User: The target is the CRISPR associated protein Cas6 C-terminal domain-containing protein from Megamonas funiformis.

Target sequence: MPRKIIEFIYTLTPMIIKAENGYWKNCMSQEEFEQRFIINLTKKINNFKGDINDKDEINIEKFYSTIEFLNKTPVPMKYKNIKLLGDKVRLAVLDDEKSQEMAYLSLGVGLGEMNSRGAGFVNYRWL

Starting minibinder: QTLKELLEEFSKLFLAPGNSGAKFFKELFSFAGKVSEKAEPDILILMGMFQRLEAAMEEEDLSDEDLKKIKQAVKEFAQEILKEIKKQ

Predicted starting complex, target first:
């Protein structure tokens, strides 16, 4: 449980969700995009806490009420000799215990992919 | 050595130029696990932030501006943890 109630989290660096055609809007709905980063976060949190889950099924729990895209166009992030396209987002976090834990732990693991390269680094604001 | 002392040393190392070292962070995490369950999630998060920042700095993929934002966010989080520990 976090020490304070988190109102929202937001990305300091672009969140990357890799897509076959370069950018997620070319091949997935916003609902699919959101499911992708929520699943990604759930897996990273389980690994981060040492609670490895061998099950084939993933519970998708939306931990926020709204997502705001702060970018008007895809945000490039350099990766070696290529550019990955990502998004800067702000999530209004739900105030239940599970949602608060997911948001709080995202500060440690990051949102989306390529977190070891600095992608999806988040900060927070509490009430 | 108490959890408060370890976190204060971490904060001094991070605020000052120099090596904040994987050894120091490993010792801090181990000590936190021994002293307080209430502090364990905060320390775990700080470890994750630090590890990702160090990895990102080694790869040199981040702009100076983004790196500055990340460093400031980690510094502020560490300072918040220290404030909460001092209340105990």
């Amino acid at each position: 449980m976090p020490r304070k109630i988190i109102e929202f989290i937001y990305t300091l660096t672009p969140m990357i969700i890799k897509a076959e055609n370069g950018y997620w809007k070319n091949c997935m709905s916003q609902e699919e995009f959101e499911q992708r980063f929520i699943i990604n976060l759930t897996k990273k949190i389980n690994n981060f806490k040492g609670d490895i889950n061998d099950k084939d099924e993933i519970n998708i729990e939306k931990f926020y009420s709204t997502i705001e895209f702060l970018n008007k166009t895809p945000v490039p992030m350099k990766y070696k000799n290529i550019k990955l396209l990502g998004d800067k987002v702000r999530l209004a976090v739900l105030d239940d215990e599970k949602s608060q834990e997911m948001a709080y732990l995202s500060l440690g693991v990051g949102l989306g992919e390529m977190n070891s390269r600095g992608a999806g680094f988040v900060n927070y604001r509490w009430l | 050595q108490t959890l408060k002392e370890l976190l204060e040393e971490f904060s001094k190392l991070f605020l000052a130029p120099g090596n904040s070292g994987a050894k120091f962070f490993k010792e801090l995490f181990s000590f936190a696990g021994k002293v307080s369950e209430k502090a364990e999630p905060d320390i775990l998060i700080l470890m994750g932030m630090f590890q990702r920042l160090e990895a990102a700095m080694e790869e040199e993929d981040l702009s100076d501006e983004d790196l500055k934002k990340i460093k400031q966010a980690v510094k502020e989080f560490a300072q918040e943890i220290l404030k909460e520990i001092k209340k105990q």

All structures and changes in binding here are predictions, not measurements.

Briefly, what does the first trial, D42P with R52Q, do to binding?

Reply: It severely impairs predicted binding, so the starting design remains the current lead. Binder Asp42 forms a salt bridge with target Arg3 and a hydrogen bond to target Tyr104, while binder Arg52 hydrogen-bonds to the target backbone at Leu107 and Gly108. The variant cannot be placed reliably, so its contacts are unknown. Proline may disturb the binder's third helix, but this trial cannot separate the mutations.

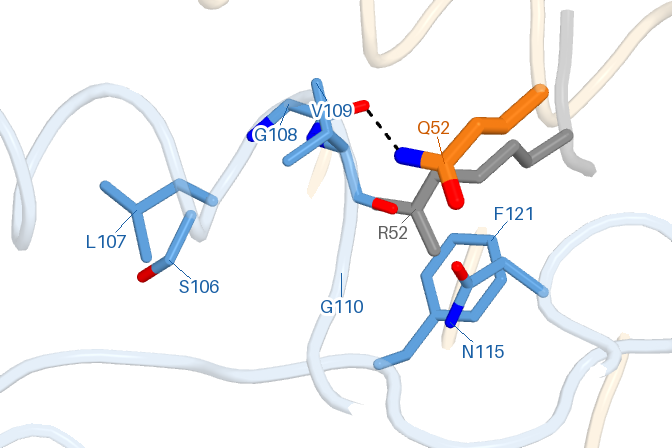
R52Q, with the old side chain in gray, the new one in orange and target residues, including Leu107, Gly108 and Phe121, in blue. Only one of the repeated predictions is pictured each time, with dashes for its possible hydrogen bonds; the text counts only contacts that most of the models share.

User: Does R52Q with I70M lose or gain affinity?

Reply: It gains predicted affinity and becomes the current lead. Binder Gln52 keeps the hydrogen bond to target Gly108 and still rests against target Asn115 and Phe121. In the fourth helix, binder Met70 covers target Thr13 and Phe121, as isoleucine does. Either mutation could supply the gain, but Gln52 is evidently acceptable, which implicates proline in the previous trial.

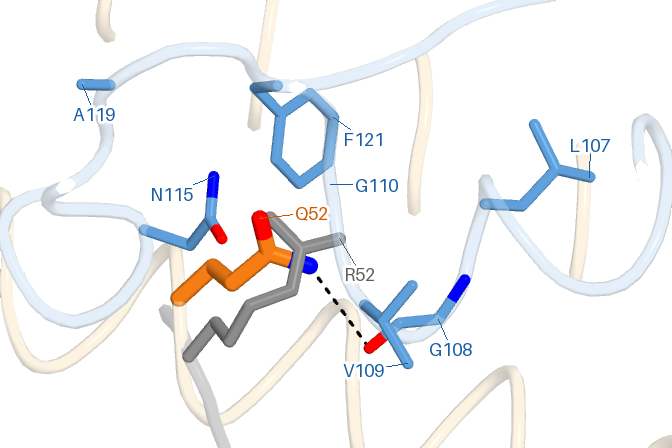
R52Q beside target Gly108, Asn115 and Phe121.

User: Which direction does affinity move with M49T and F77W?

Reply: Steeply downward in the prediction, so both are dropped. Binder Met49 lies against target Leu107 and Phe121, and binder Phe77 against target Tyr104, Leu107 and Tyr124. No dependable arrangement emerges for the variant. Threonine may be too short and polar for this hydrophobic patch, or tryptophan too bulky.

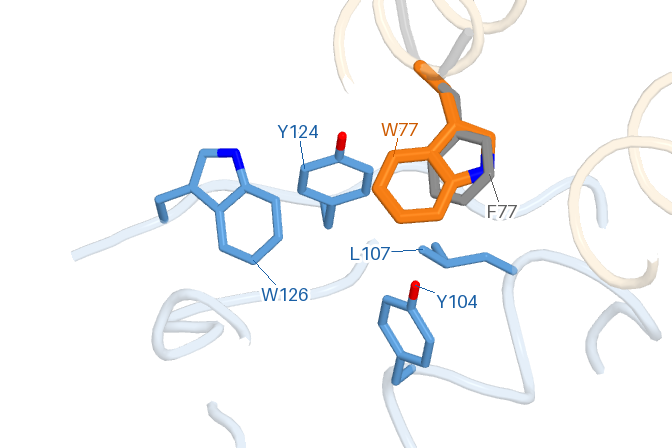
F77W with target Tyr104, Leu107, Tyr124 and Trp126.

User: Up, down or flat: binding after I45V and A55G?

Reply: Up, as modelled, making this the current lead. In the third helix, binder Val45 retains isoleucine's contacts with target Tyr104, Leu105 and Leu107 but gives up Gly108. Binder Gly55 grazes target Ser116, as alanine does, and now Arg117 too. Smaller side chains might let the helix settle more comfortably, though the contacts do not clearly explain the gain.

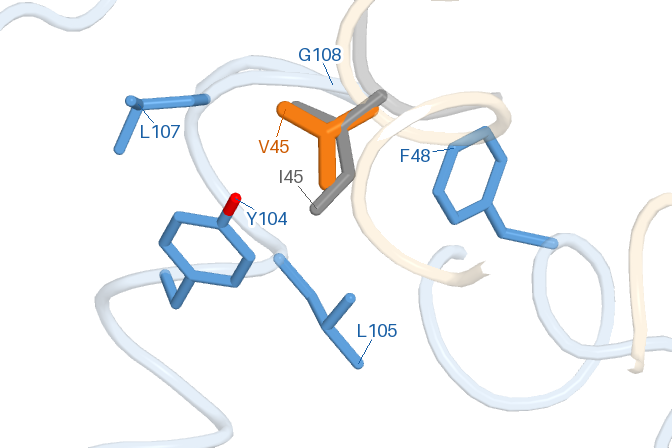
I45V among target Tyr104, Leu105, Leu107 and Gly108.

User: Would one expect L44A with D61Q to bind less well than the current lead?

Reply: Yes, much weaker binding is expected, and neither is kept. Binder Leu44 leans on target Phe48. Binder Asp61, in a loop, contacts target Met77 and Lys78 and forms a salt bridge with target Arg117. The variant's position is uncertain, so lost hydrophobic contact and lost charge are both possible causes.

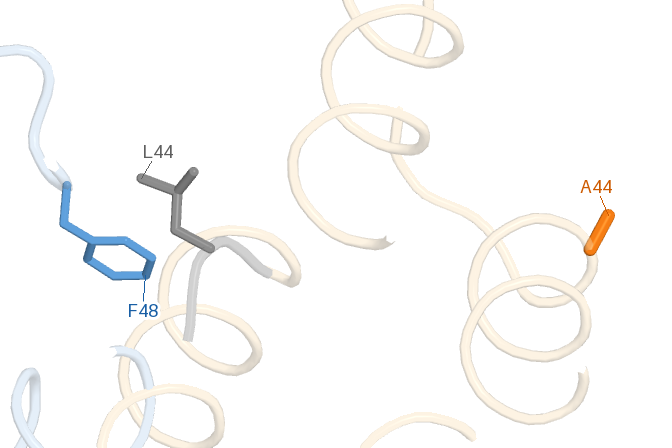
L44A near target Phe48, with the variant superimposed on the earlier design's pose.

User: Briefly, E37L with L62Y and binding?

Reply: No appreciable predicted effect, so the current lead stands. Binder position 37 makes no lasting target contact either way. In the loop, binder Tyr62 keeps leucine's contacts with target Thr13 and Gly118, loses target Met77, and hydrogen-bonds to the target backbone at Arg117 and Ala119. Those bonds may only repay the cost of taking the hydroxyl out of water.

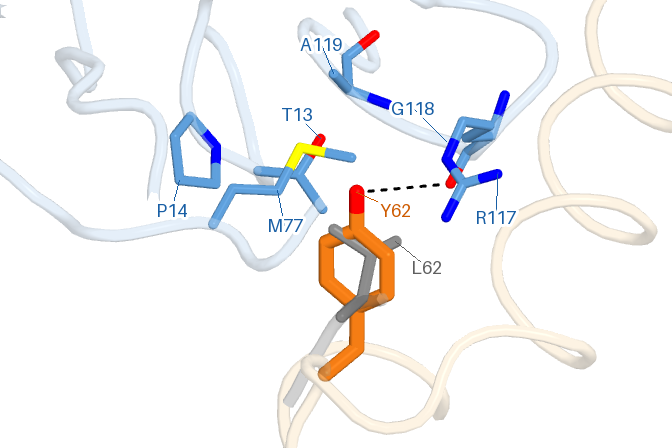
L62Y with target Thr13, Arg117, Gly118 and Ala119.

User: Does the variant with V45L and E80V lose or gain affinity?

Reply: It loses a great deal of predicted affinity and is set aside. Binder Leu45 holds target Leu107 but loses Tyr104 and Leu105, and the binder shifts position. Binder Val80 loses glutamate's faint contact with target Tyr124. Leucine may fit poorly where the beta-branched valine and isoleucine both sit, although E80V could contribute.

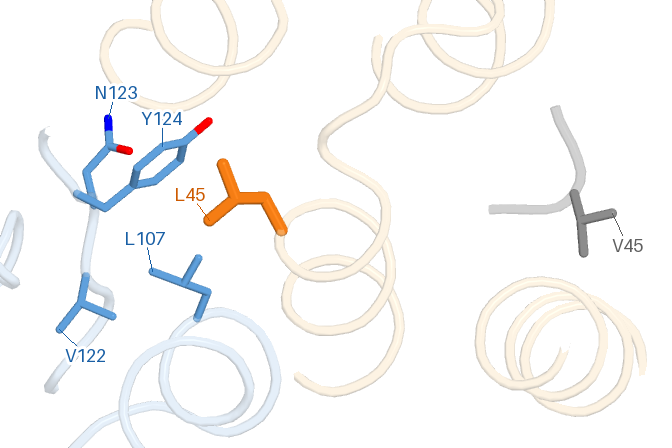
V45L near target Leu107 and Tyr124, with the old binder superimposed on the new pose.

User: Which way does affinity move with A16I and L62Y?

Reply: Predicted affinity stays about where it is, and neither is adopted. Binder loop position 16 has no steady contact before or after. Binder Tyr62 again bonds to the target backbone at Arg117 and Ala119, but neighbouring Asp61 loses its backbone bond to target Lys78 and its salt bridge to target Arg117. The gains and losses may cancel.

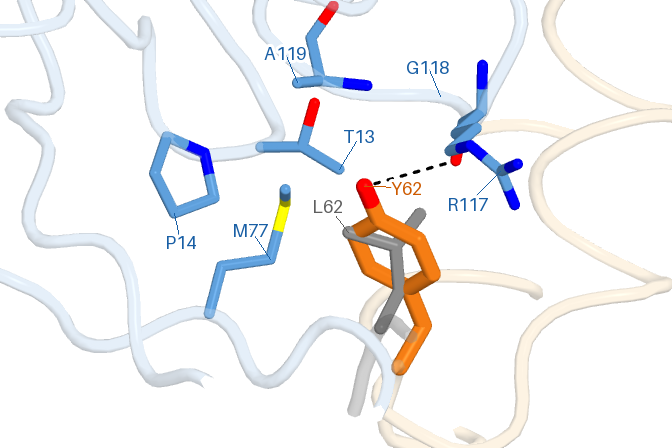
L62Y beside target Met77, Arg117 and Ala119.

User: Is binding up, down or flat after D42L and D61E?

Reply: Flat, by prediction, leaving the current lead in place. Binder Leu42 trades aspartate's polar bonds with target Arg3 and Tyr104 for contact with target Pro2. Binder Glu61 preserves the charge and the salt bridge to target Arg117. Since the aspartate at 42 appears dispensable, the earlier loss with D42P more likely reflects proline's effect on the backbone.

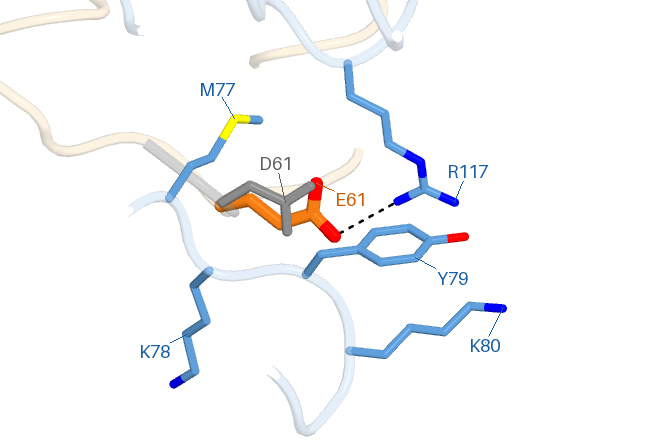
D61E with target Lys78, Tyr79 and Arg117.

User: Is weaker binding predicted with V45F and G48L?

Reply: Yes, far weaker binding is predicted, so both are discarded. Binder Phe45 reaches target Phe48 but leaves Leu107. Binder Leu48 presses on target Phe48 and Gly108, where glycine only skims Gly108. Binder Met49, Gln52 and Phe77 also lose interactions with target Leu107, suggesting that the added bulk props the binder away from that residue.

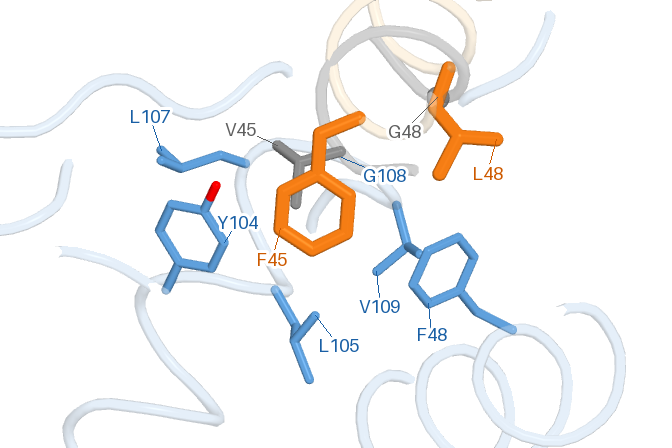
V45F and G48L among target Phe48, Tyr104, Leu107 and Gly108.

User: In short, what do E40R and P41V do to binding?

Reply: They improve predicted binding and join the current lead. Neither original residue, early in the third helix, touches the target consistently. Now binder Arg40 and Val41 both brush target Ile52, and Val41 also grazes target Leu105. Binder Leu44 gains contact with target Ile52, while binder Val45 loses target Leu105. The new side chains touch so lightly that the benefit may instead come from how the helix sits without proline, but neither mutation is tested alone.

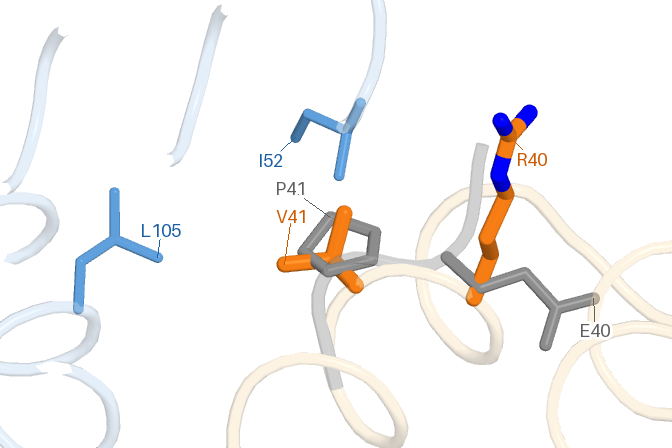
P41V and E40R near target Ile52 and Leu105.

User: Do D61Q and F77Q bring a loss or a gain in affinity?

Reply: Neither is predicted, and the current lead is unchanged. Binder Gln61 loses the salt bridge but still touches target Arg117, and it bonds to the backbone of target Lys78. Binder Gln77 gives up phenylalanine's packing against target Tyr104 and Leu107 while hydrogen-bonding to Tyr104 and Tyr124, which may compensate. Tolerance of D61Q here points to L44A as the likelier cause of that pair's large loss.

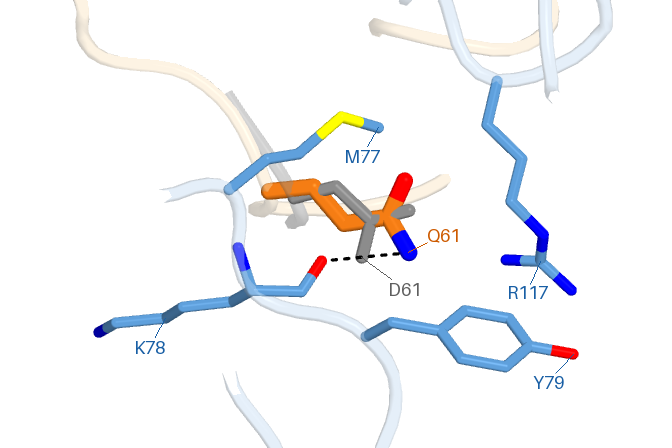
D61Q beside target Met77, Lys78 and Arg117.

User: Where does affinity go when D61Q is paired with L62Y?

Reply: Essentially nowhere in the prediction, so the pair is not kept. Binder Gln61 stays against target Met77 and Lys78, exchanging the salt bridge for a bond to the Lys78 backbone. Binder Tyr62 leaves target Met77 and bonds to the backbone of target Arg117 and Ala119. This loop seems to have several comparable ways of meeting the target.

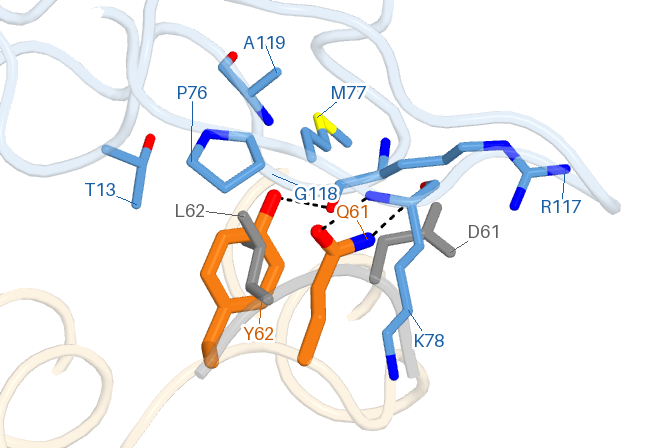
L62Y and D61Q with target Met77, Lys78, Arg117 and Ala119.

User: Up, down or flat with L62Y and D66E?

Reply: Computed binding is flat, and the current lead stays. Binder Tyr62 adds the same backbone bonds. In the fourth helix, binder Asp66 touches target Thr13 and pairs with target Lys88, whereas the longer Glu66 only skims target Leu12, Pro14 and Lys88. Keeping a charge does not guarantee keeping its salt bridge.

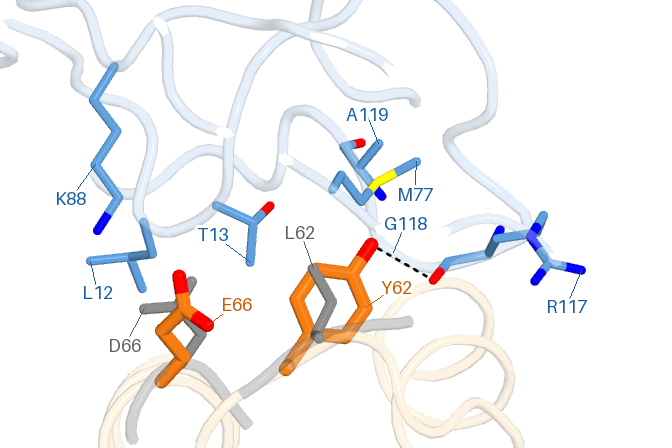
L62Y and D66E with target Thr13, Lys88, Arg117 and Ala119.

User: Should Q51E with D61Q be expected to bind less well?

Reply: No, comparable binding is expected, and neither is carried forward. In the third helix, binder Glu51 just reaches target Ser116, where glutamine has no stable contact. Binder Gln61 lies against target Met77, Lys78 and Arg117 without aspartate's salt bridge, again suggesting that this charge pair is optional.

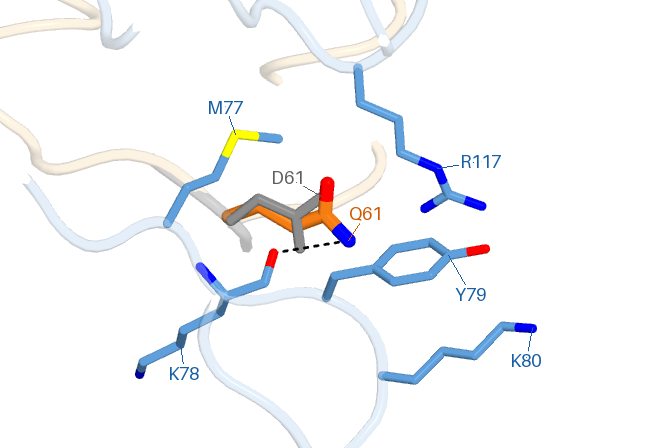
D61Q among target Met77, Lys78, Tyr79 and Arg117.

User: Briefly, L15M with D61Q and binding?

Reply: No real effect is predicted, so the current lead holds. Binder position 15, in the first helix, has no persistent target contact with either side chain. Binder Gln61 again loses the salt bridge while its backbone bonds to that of target Lys78. With its partner mutation off the interface, this is good evidence that D61Q is roughly neutral.

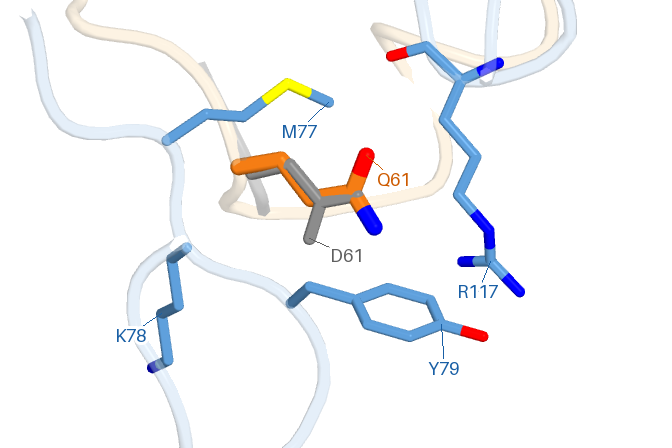
D61Q next to target Met77, Lys78 and Arg117.

User: Which design is best overall, and what does this target want from a binder?

Reply: The best carries E40R, P41V, I45V, R52Q, A55G and I70M. It is predicted to bind far better than the starting design, with a confidently modelled interface.

Final sequence: QTLKELLEEFSKLFLAPGNSGAKFFKELFSFAGKVSEKARVDILVLMGMFQQLEGAMEEEDLSDEDLKKMKQAVKEFAQEILKEIKKQ

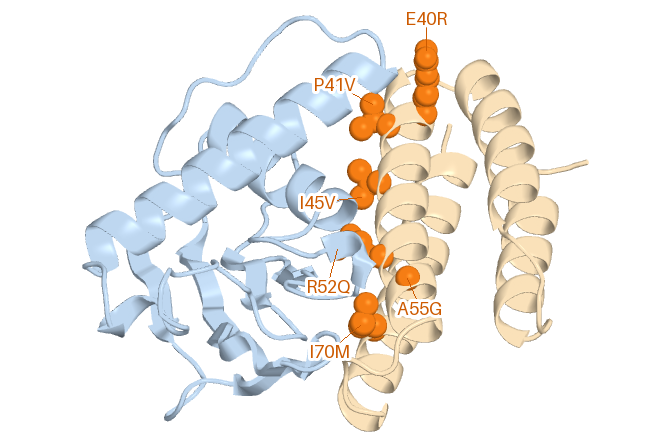
The final complex, with the target in pale blue, the binder in pale orange and side chains that differ from the start as orange spheres.

The predictions favor hydrophobic coverage from the binder's third and fourth helices: Leu44 on target Phe48 and Ile52, a compact Val45 on target Tyr104 and Leu107, Met49 on target Leu107 and Phe121, and Met70 on target Thr13 and Phe121. Binder position 52 suits a hydrogen-bond donor such as glutamine, facing the target backbone at Leu107 and Gly108. Binder Arg40, Val41 and Gly55 belong to favored pairs, though their individual contributions are unknown.

Elsewhere there is latitude. Binder position 61 accepts aspartate, glutamate or glutamine, 62 accepts leucine or tyrosine, and 77 can meet the target's tyrosines with phenylalanine or glutamine. Extra hydrogen bonds from the loop bring no clear predicted gain.

The predictions argue against proline at binder position 42, alanine at 44, leucine or phenylalanine at 45, bulk at 48, and M49T combined with F77W. Each of these warnings is inferred from paired mutations.